# Exploring a nanobody against a Pseudomonas I78 family peptidase inhibitor

The target, an I78 family peptidase inhibitor from Pseudomonas: MNNEQVTHQVRHMIGSRYVASVKAYLAELTGRDVRGGTGYLTADLSPGRLTIHLDAQGNIEAIEIDRSNEQKA

The starting nanobody, numbered sequentially along the chain: QVQLVESGGGLVQPGGSLRLSCAASGFTIRDYLLAWFRQAPGKEREGVSWLSFDGLLMTYVDSVKDRFTISRHNANNTVYLQMNMLKPEDTAIYYCAATSLITYSTGESVFSYWGQGTQVTVSS

Predicted complex (target, then binder):
Amino acid sequence: MNNEQVTHQVRHMIGSRYVASVKAYLAELTGRDVRGGTGYLTADLSPGRLTIHLDAQGNIEAIEIDRSNEQKA
Amino acid sequence: QVQLVESGGGLVQPGGSLRLSCAASGFTIRDYLLAWFRQAPGKEREGVSWLSFDGLLMTYVDSVKDRFTISRHNANNTVYLQMNMLKPEDTAIYYCAATSLITYSTGESVFSYWGQGTQVTVSS
């Protein structure tokens, strides 16, 4: 599944409440490693990994695809 | 190297029009959330217009609705802001911004890439 397909598969999650099972759900749906939601994030790069960002109310505000293998520094 | 470069600013009389351009390099603007922000003298930078990552939703701050239009041209990798019926209160430095985040948020903090800004002055 390429990044465009991942985007289409996960866009419905934007605005939804984050719960603990969301990471496992998105991993199964996309075949990608998933991090975020709650807890600490490291500064490492992992191409294709999804990061879940929450708003102050605990809803999913954004999902980030690590595009480090596609971007030119 | 990722860059955004604004152009098209200048001095214009009230009621006039300007078209701002933002040329992107180092990434393809398709699938990015794109925005224009502005900062007037002595004020905080504010959002002006947003074009969603899928290209389907255009959003504007109330003070510019029906006067400004955001658009993009993927073949030129360029974002535009058409500004019509300009008023003295539109005087500001205008910034182009972009993010690859999958989001509908319009907050400044979600944007990773910023241009240097272009001055727009509306004066009689």

All structures and binding effects here are computed, and none has been checked by experiment.

## 1. L101R + I102L + Y104T

Q: What does L101R + I102L + Y104T do in the binder's CDR3?

A: The calculation strongly disfavors it. In the starting nanobody, L101 rests against target A62 and E64, Y104 against I14, and I102 among T7, R11, I14, I63 and I65. The mutant cannot be placed reliably, so its contacts are unknown. Reshaping this largely nonpolar cluster may spoil the fit. The parent sequence, meaning the best design so far, stays unchanged.

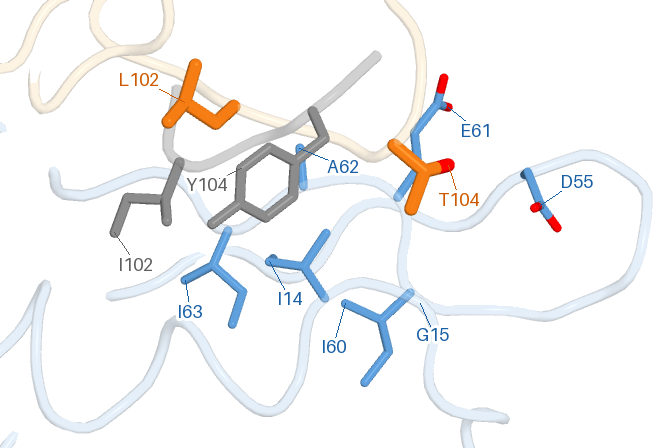
I102L and Y104T overlaid on the parent's pose near target I14, A62 and I63, with old side chains gray, new ones orange and target residues blue. Throughout, dashed lines are the polar contacts of just the one model drawn; the text follows the consensus of the predictions, so the two can differ.

## 2. G26F + S100G + Y113F

Q: How does G26F + S100G + Y113F fare across CDR1 and CDR3?

A: It is computed to be favorable and becomes the parent sequence. G26 only grazes target K72, whereas F26 lies against it, a pairing that suits lysine's long hydrocarbon stem. S100 scarcely reaches target R67, but G100 hydrogen bonds to it through the backbone, perhaps helped by glycine's flexibility. Position 113 only brushes target Q71 either way. No single replacement can be credited.

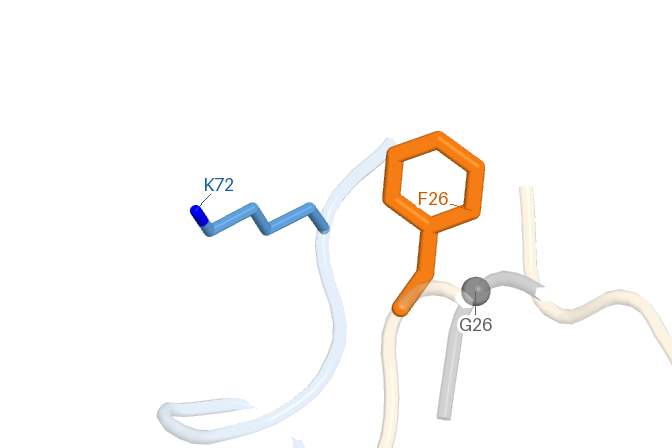
G26F beside target K72.

## 3. L101S + I102W + S105A

Q: What follows from L101S + I102W + S105A in CDR3?

A: This mutant is computed to be highly unfavorable, and no dependable binding arrangement emerges. Serine offers target A62 and E64 less surface than L101 does, tryptophan may be too bulky for the site I102 fills, and alanine lacks the hydroxyl with which S105 can hydrogen bond to target E61. Any of these could contribute.

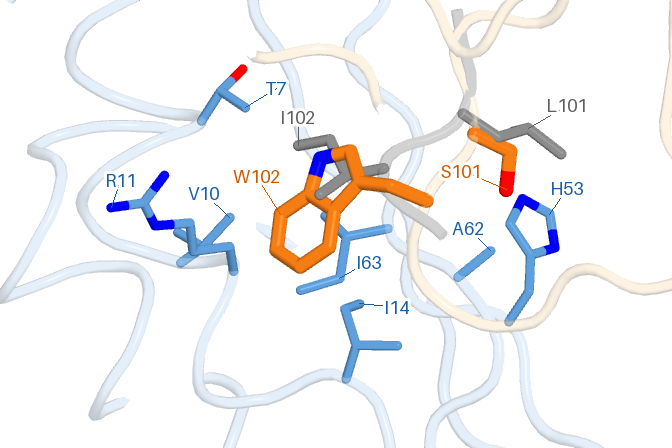
I102W and L101S overlaid on the parent's pose near target T7, R11, I14, A62 and I63.

## 4. T103S

Q: What is the effect of T103S, which removes a methyl group from CDR3?

A: The calculation disfavors it. Both threonine and serine hydrogen bond to the backbone of target E61 and sit against A62, so the contacts do not explain the difference. Threonine's branched side chain may steady the loop or fill the space better.

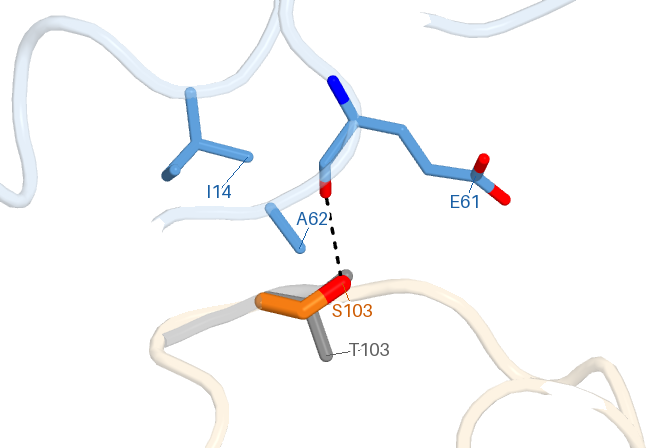
T103S with target I14, E61 and A62.

## 5. F53S

Q: How does the binder respond to F53S in CDR2?

A: The replacement is strongly disfavored by the calculation. F53 lays its ring against T7 and R11 on a target helix, while serine keeps only a glancing contact with R11. The likely cost is the broad nonpolar surface that covers threonine and the flank of arginine.

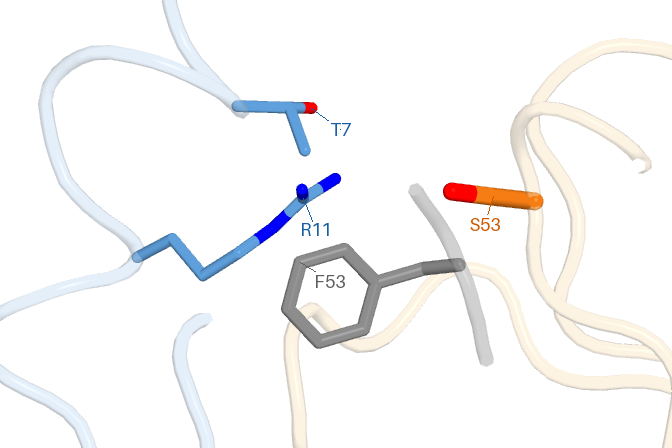
F53S next to target T7 and R11.

## 6. D31S + Y32K + G100K

Q: What happens with D31S + Y32K + G100K, spanning CDR1 and CDR3?

A: The combination is computed to be very unfavorable, and its position on the target is unresolved. In the parent, D31 sits close to the similarly charged target E4, Y32 leans on target R67, and G100 makes a backbone hydrogen bond to R67. Serine removes a negative charge, but placing lysines near the positive R67 may introduce repulsion.

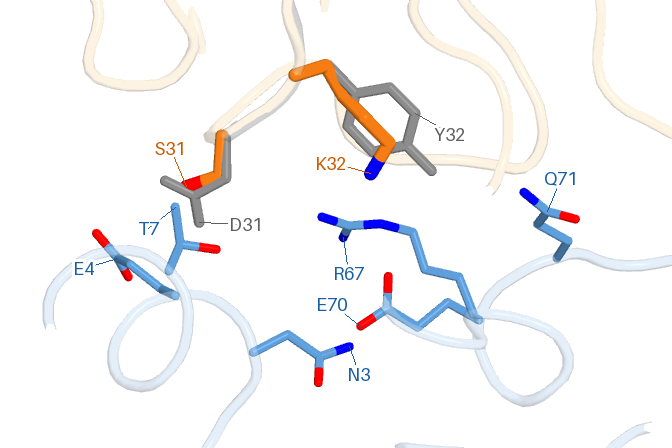
D31S and Y32K overlaid on the parent's pose near target E4, R67 and Q71.

## 7. D54N

Q: What does D54N, an acid-to-amide replacement in CDR2, do?

A: The calculation disfavors it by a wide margin. D54 forms a salt bridge with target R11, which asparagine hardly contacts. Since the side chains are similar in size, the negative charge appears to be what matters.

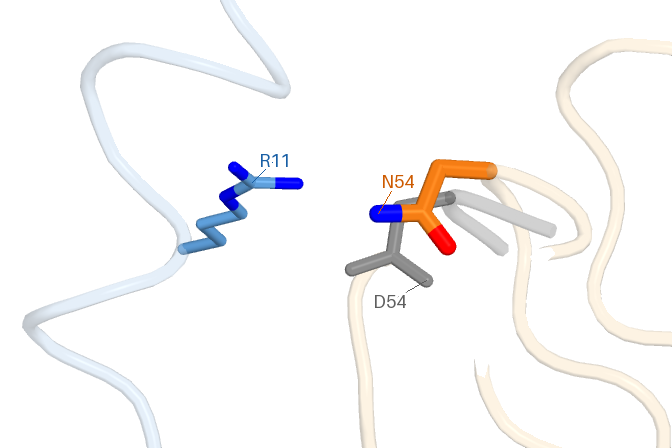
D54N alongside target R11.

## 8. D31L

Q: What does D31L, an acid-to-hydrocarbon replacement in CDR1, do?

A: It is favored by the calculation and joins the parent sequence. Aspartate touches target E4 but brings a like charge close to it. Leucine keeps the contact without the charge, so relief of repulsion is a plausible explanation. The D31S of mutant 6 also removes that charge, but the accompanying lysines obscure its effect.

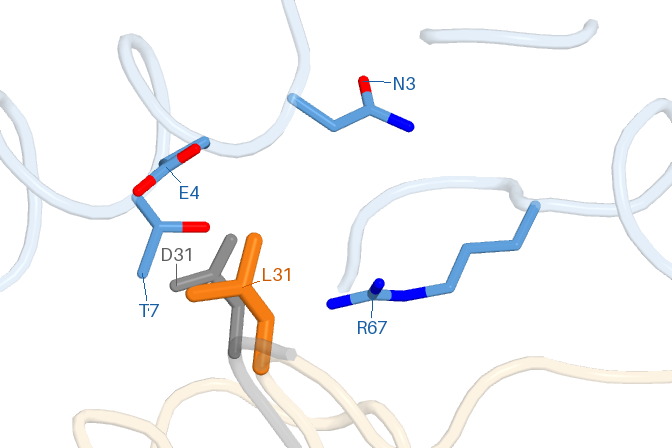
D31L with target N3, E4, T7 and R67.

## 9. F26L + L31Y + Y32N

Q: Where does F26L + L31Y + Y32N leave CDR1?

A: The mutant is computed to be markedly unfavorable, with no trustworthy model of the complex. In the current parent, F26 meets target K72 through both packing and a backbone hydrogen bond, L31 touches E4, and Y32 lies along R67 while hydrogen bonding to Q71. Smaller residues at 26 and 32 may weaken these contacts, and tyrosine may crowd position 31.

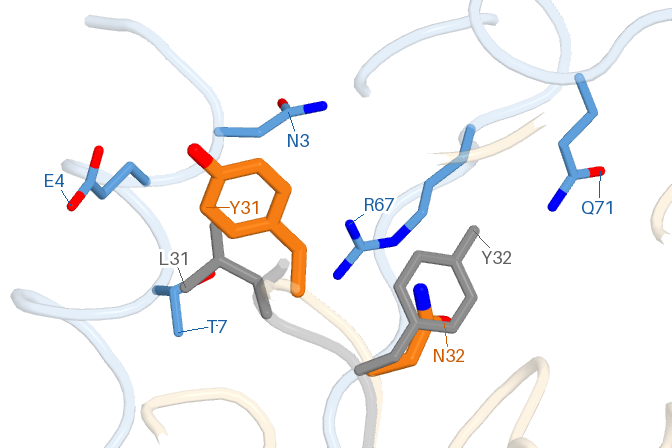
L31Y and Y32N overlaid on the parent's pose near target E4, R67 and Q71.

## 10. F53H + L56D + Y104I

Q: How is F53H + L56D + Y104I judged, with changes in CDR2 and CDR3?

A: It is heavily disfavored by the calculation. Histidine at binder position 53 only skims target T7, giving up phenylalanine's packing against T7 and R11. D56, like L56, hardly reaches R11, and I104 retains Y104's contact with target I14.

Elsewhere, binder R30 gains a backbone hydrogen bond to target R67, L31 meets N3, and D54 meets H8. The hydrogen bonds from binder G100 to R67 and from S105 to E61 disappear, suggesting a shifted interface whose gains do not cover its losses.

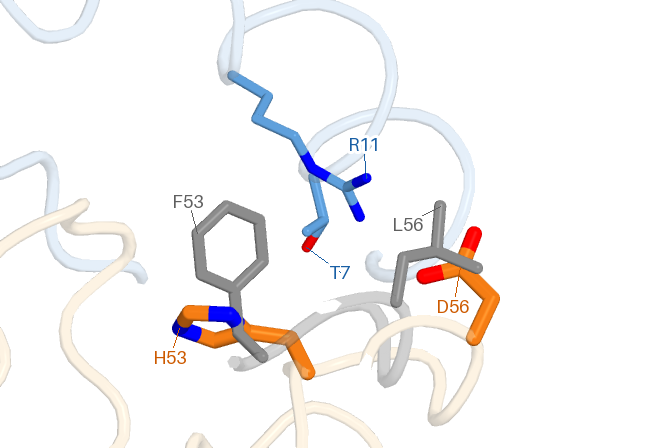
F53H and L56D near target T7 and R11.

## 11. F26G + L31D + L33E

Q: What comes of F26G + L31D + L33E in CDR1?

A: The calculation finds it very unfavorable and settles on no reliable arrangement. Restoring the starting residues at 26 and 31 removes the ring against target K72 and returns an acid to the vicinity of E4. L33 has no consistent target contact, so glutamate there might act through the binder's own structure, though its effect is not isolated.

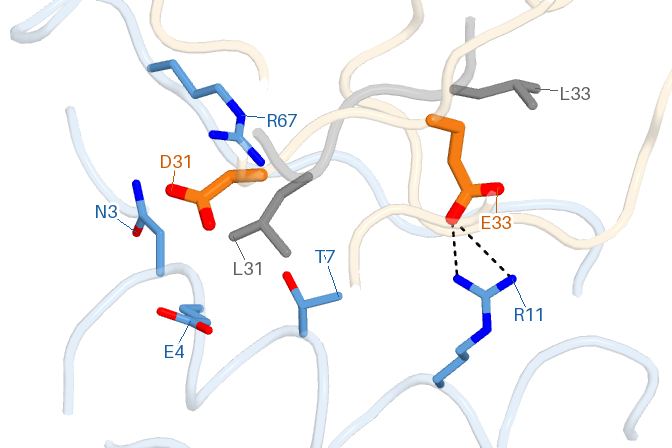
L31D and L33E with target E4, T7, R11 and R67.

## 12. L31M + F53E + S105G

Q: What is the result of L31M + F53E + S105G, one replacement in each CDR?

A: It is computed to be strongly unfavorable. M31 keeps the contact with target E4, adds T7 and makes a backbone hydrogen bond to R67. E53 trades phenylalanine's packing against target T7 and R11 for a salt bridge to R11. G105 loses serine's hydrogen bond and packing with target E61. The new polar contacts apparently cannot make up for what is removed.

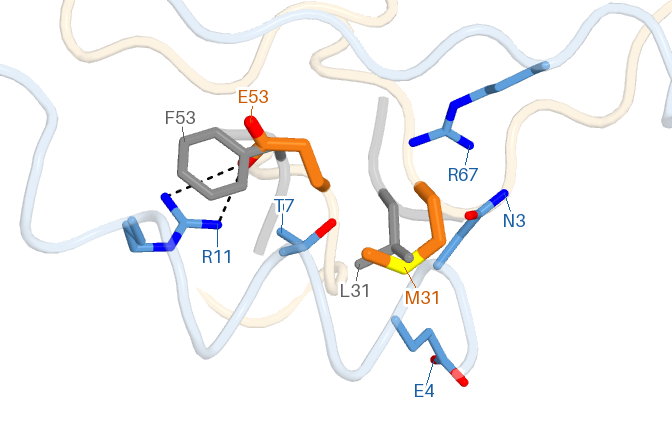
L31M and F53E near target E4, T7, R11 and R67.

## 13. I29L + L101R + T103S

Q: How does I29L + L101R + T103S play out in CDR1 and CDR3?

A: The calculation strongly disfavors this mutant and leaves its placement uncertain. I29 makes no lasting target contact, and T103S is already unfavorable alone. Arginine at 101 could in principle pair with target E64, but it replaces the leucine that rests against A62 and E64. Both mutants containing L101R fare poorly, although neither tests it alone.

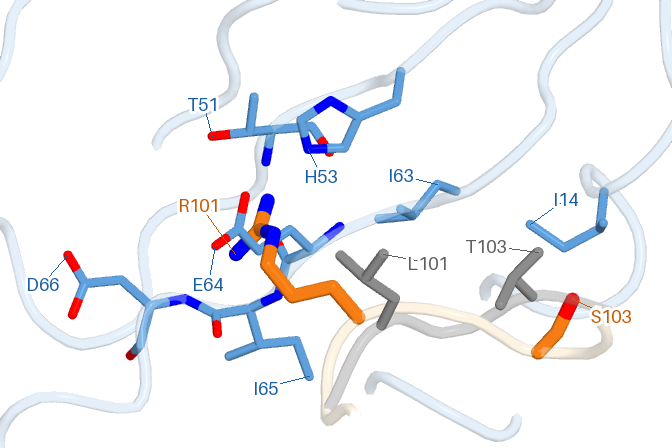
L101R and T103S overlaid on the parent's pose near target I14, H53, I63 and E64.

## 14. F27Y + R30N + F53Y

Q: What does F27Y + R30N + F53Y bring to CDR1 and CDR2?

A: It is computed to be unfavorable by a large margin. Y27 reaches target E70 and K72, where F27 has no regular contact. However, N30 gives up R30's salt bridge to target E4, and Y53 keeps the packing with T7 but not R11. In CDR3, I102 loses contact with target I14 and S105 loses its hydrogen bond to E61. These scattered losses probably outweigh the gain.

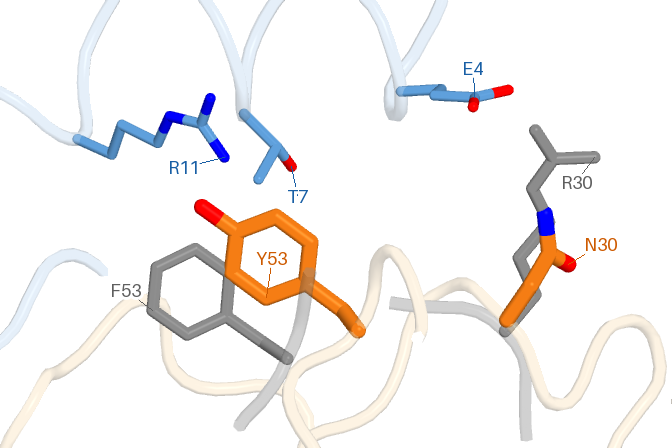
F53Y and R30N with target E4, T7 and R11.

## 15. I102D

Q: What happens when I102D puts an acid in CDR3?

A: The replacement is sharply disfavored by the calculation, and the binder has no convincing placement. I102 nestles among target T7, R11, I14, I63 and I65, with a backbone-to-backbone hydrogen bond to I63. Although R11 offers a positive charge, the site is largely hydrophobic, and burying a carboxylate there is probably costly.

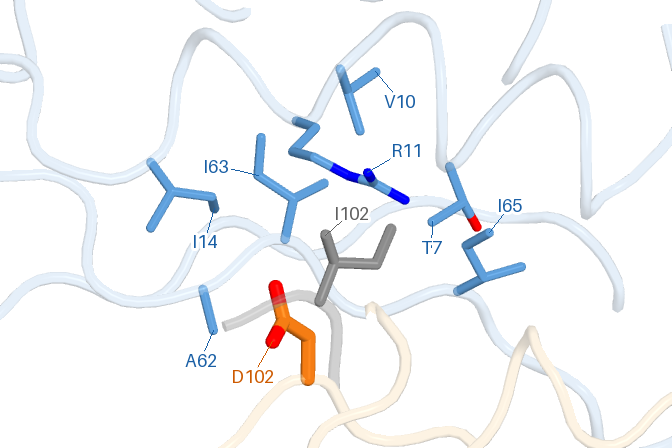
I102D among target T7, R11, I14, I63 and I65.

## 16. F26Y + G100D + I102M

Q: How does F26Y + G100D + I102M compare with the parent sequence?

A: It is computed to be far less favorable, and the modeled complex is too uncertain to show new contacts. Tyrosine adds a hydroxyl to the ring beside target K72. Aspartate might attract R67 but could constrain the backbone that bonds to it. Methionine stays hydrophobic yet lacks isoleucine's branched shape. Their separate effects are unknown.

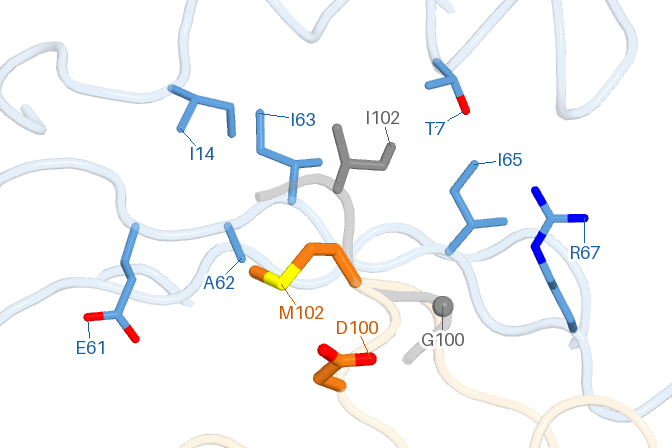
I102M and G100D near target I14, I63, I65 and R67.

## What the predictions favor for this target

The best design is mutant 8, carrying G26F + D31L + S100G + Y113F. The calculation strongly favors it over the starting nanobody, and its interface is modeled with moderate confidence.

Its sequence: QVQLVESGGGLVQPGGSLRLSCAASFFTIRLYLLAWFRQAPGKEREGVSWLSFDGLLMTYVDSVKDRFTISRHNANNTVYLQMNMLKPEDTAIYYCAATGLITYSTGESVFSFWGQGTQVTVSS

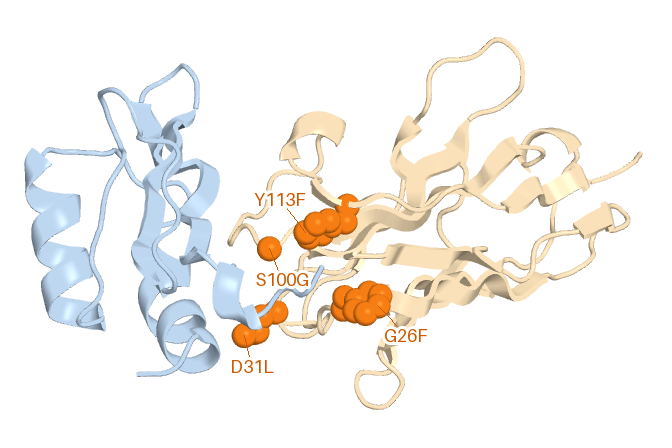
The final complex, with the target pale blue, the binder pale orange and side chains that differ from the start as orange spheres.

The predictions favor a CDR3 centered on I102, a branched hydrophobic residue that fits between the target's helix and strand and pairs its backbone with I63. Around it, L101 covers target A62 and E64, Y104 covers I14, and T103 and S105 hydrogen bond to E61. Threonine is preferred to serine at 103.

Along the target helix, the preference is for phenylalanine at binder position 53 against T7 and R11, a negative D54 for R11, and an uncharged L31 beside E4, which also pairs with the positive R30. Toward the target's C-terminus, the favored design has F26 against K72, Y32 against R67 and Q71, and G100 bonding to R67, though these are only tested in combinations.

The clearest things to avoid are a charge in place of I102, a small polar residue at 53, a neutralized D54 and an acid at 31. In these calculations, new contacts do not rescue mutants that give up the established ones.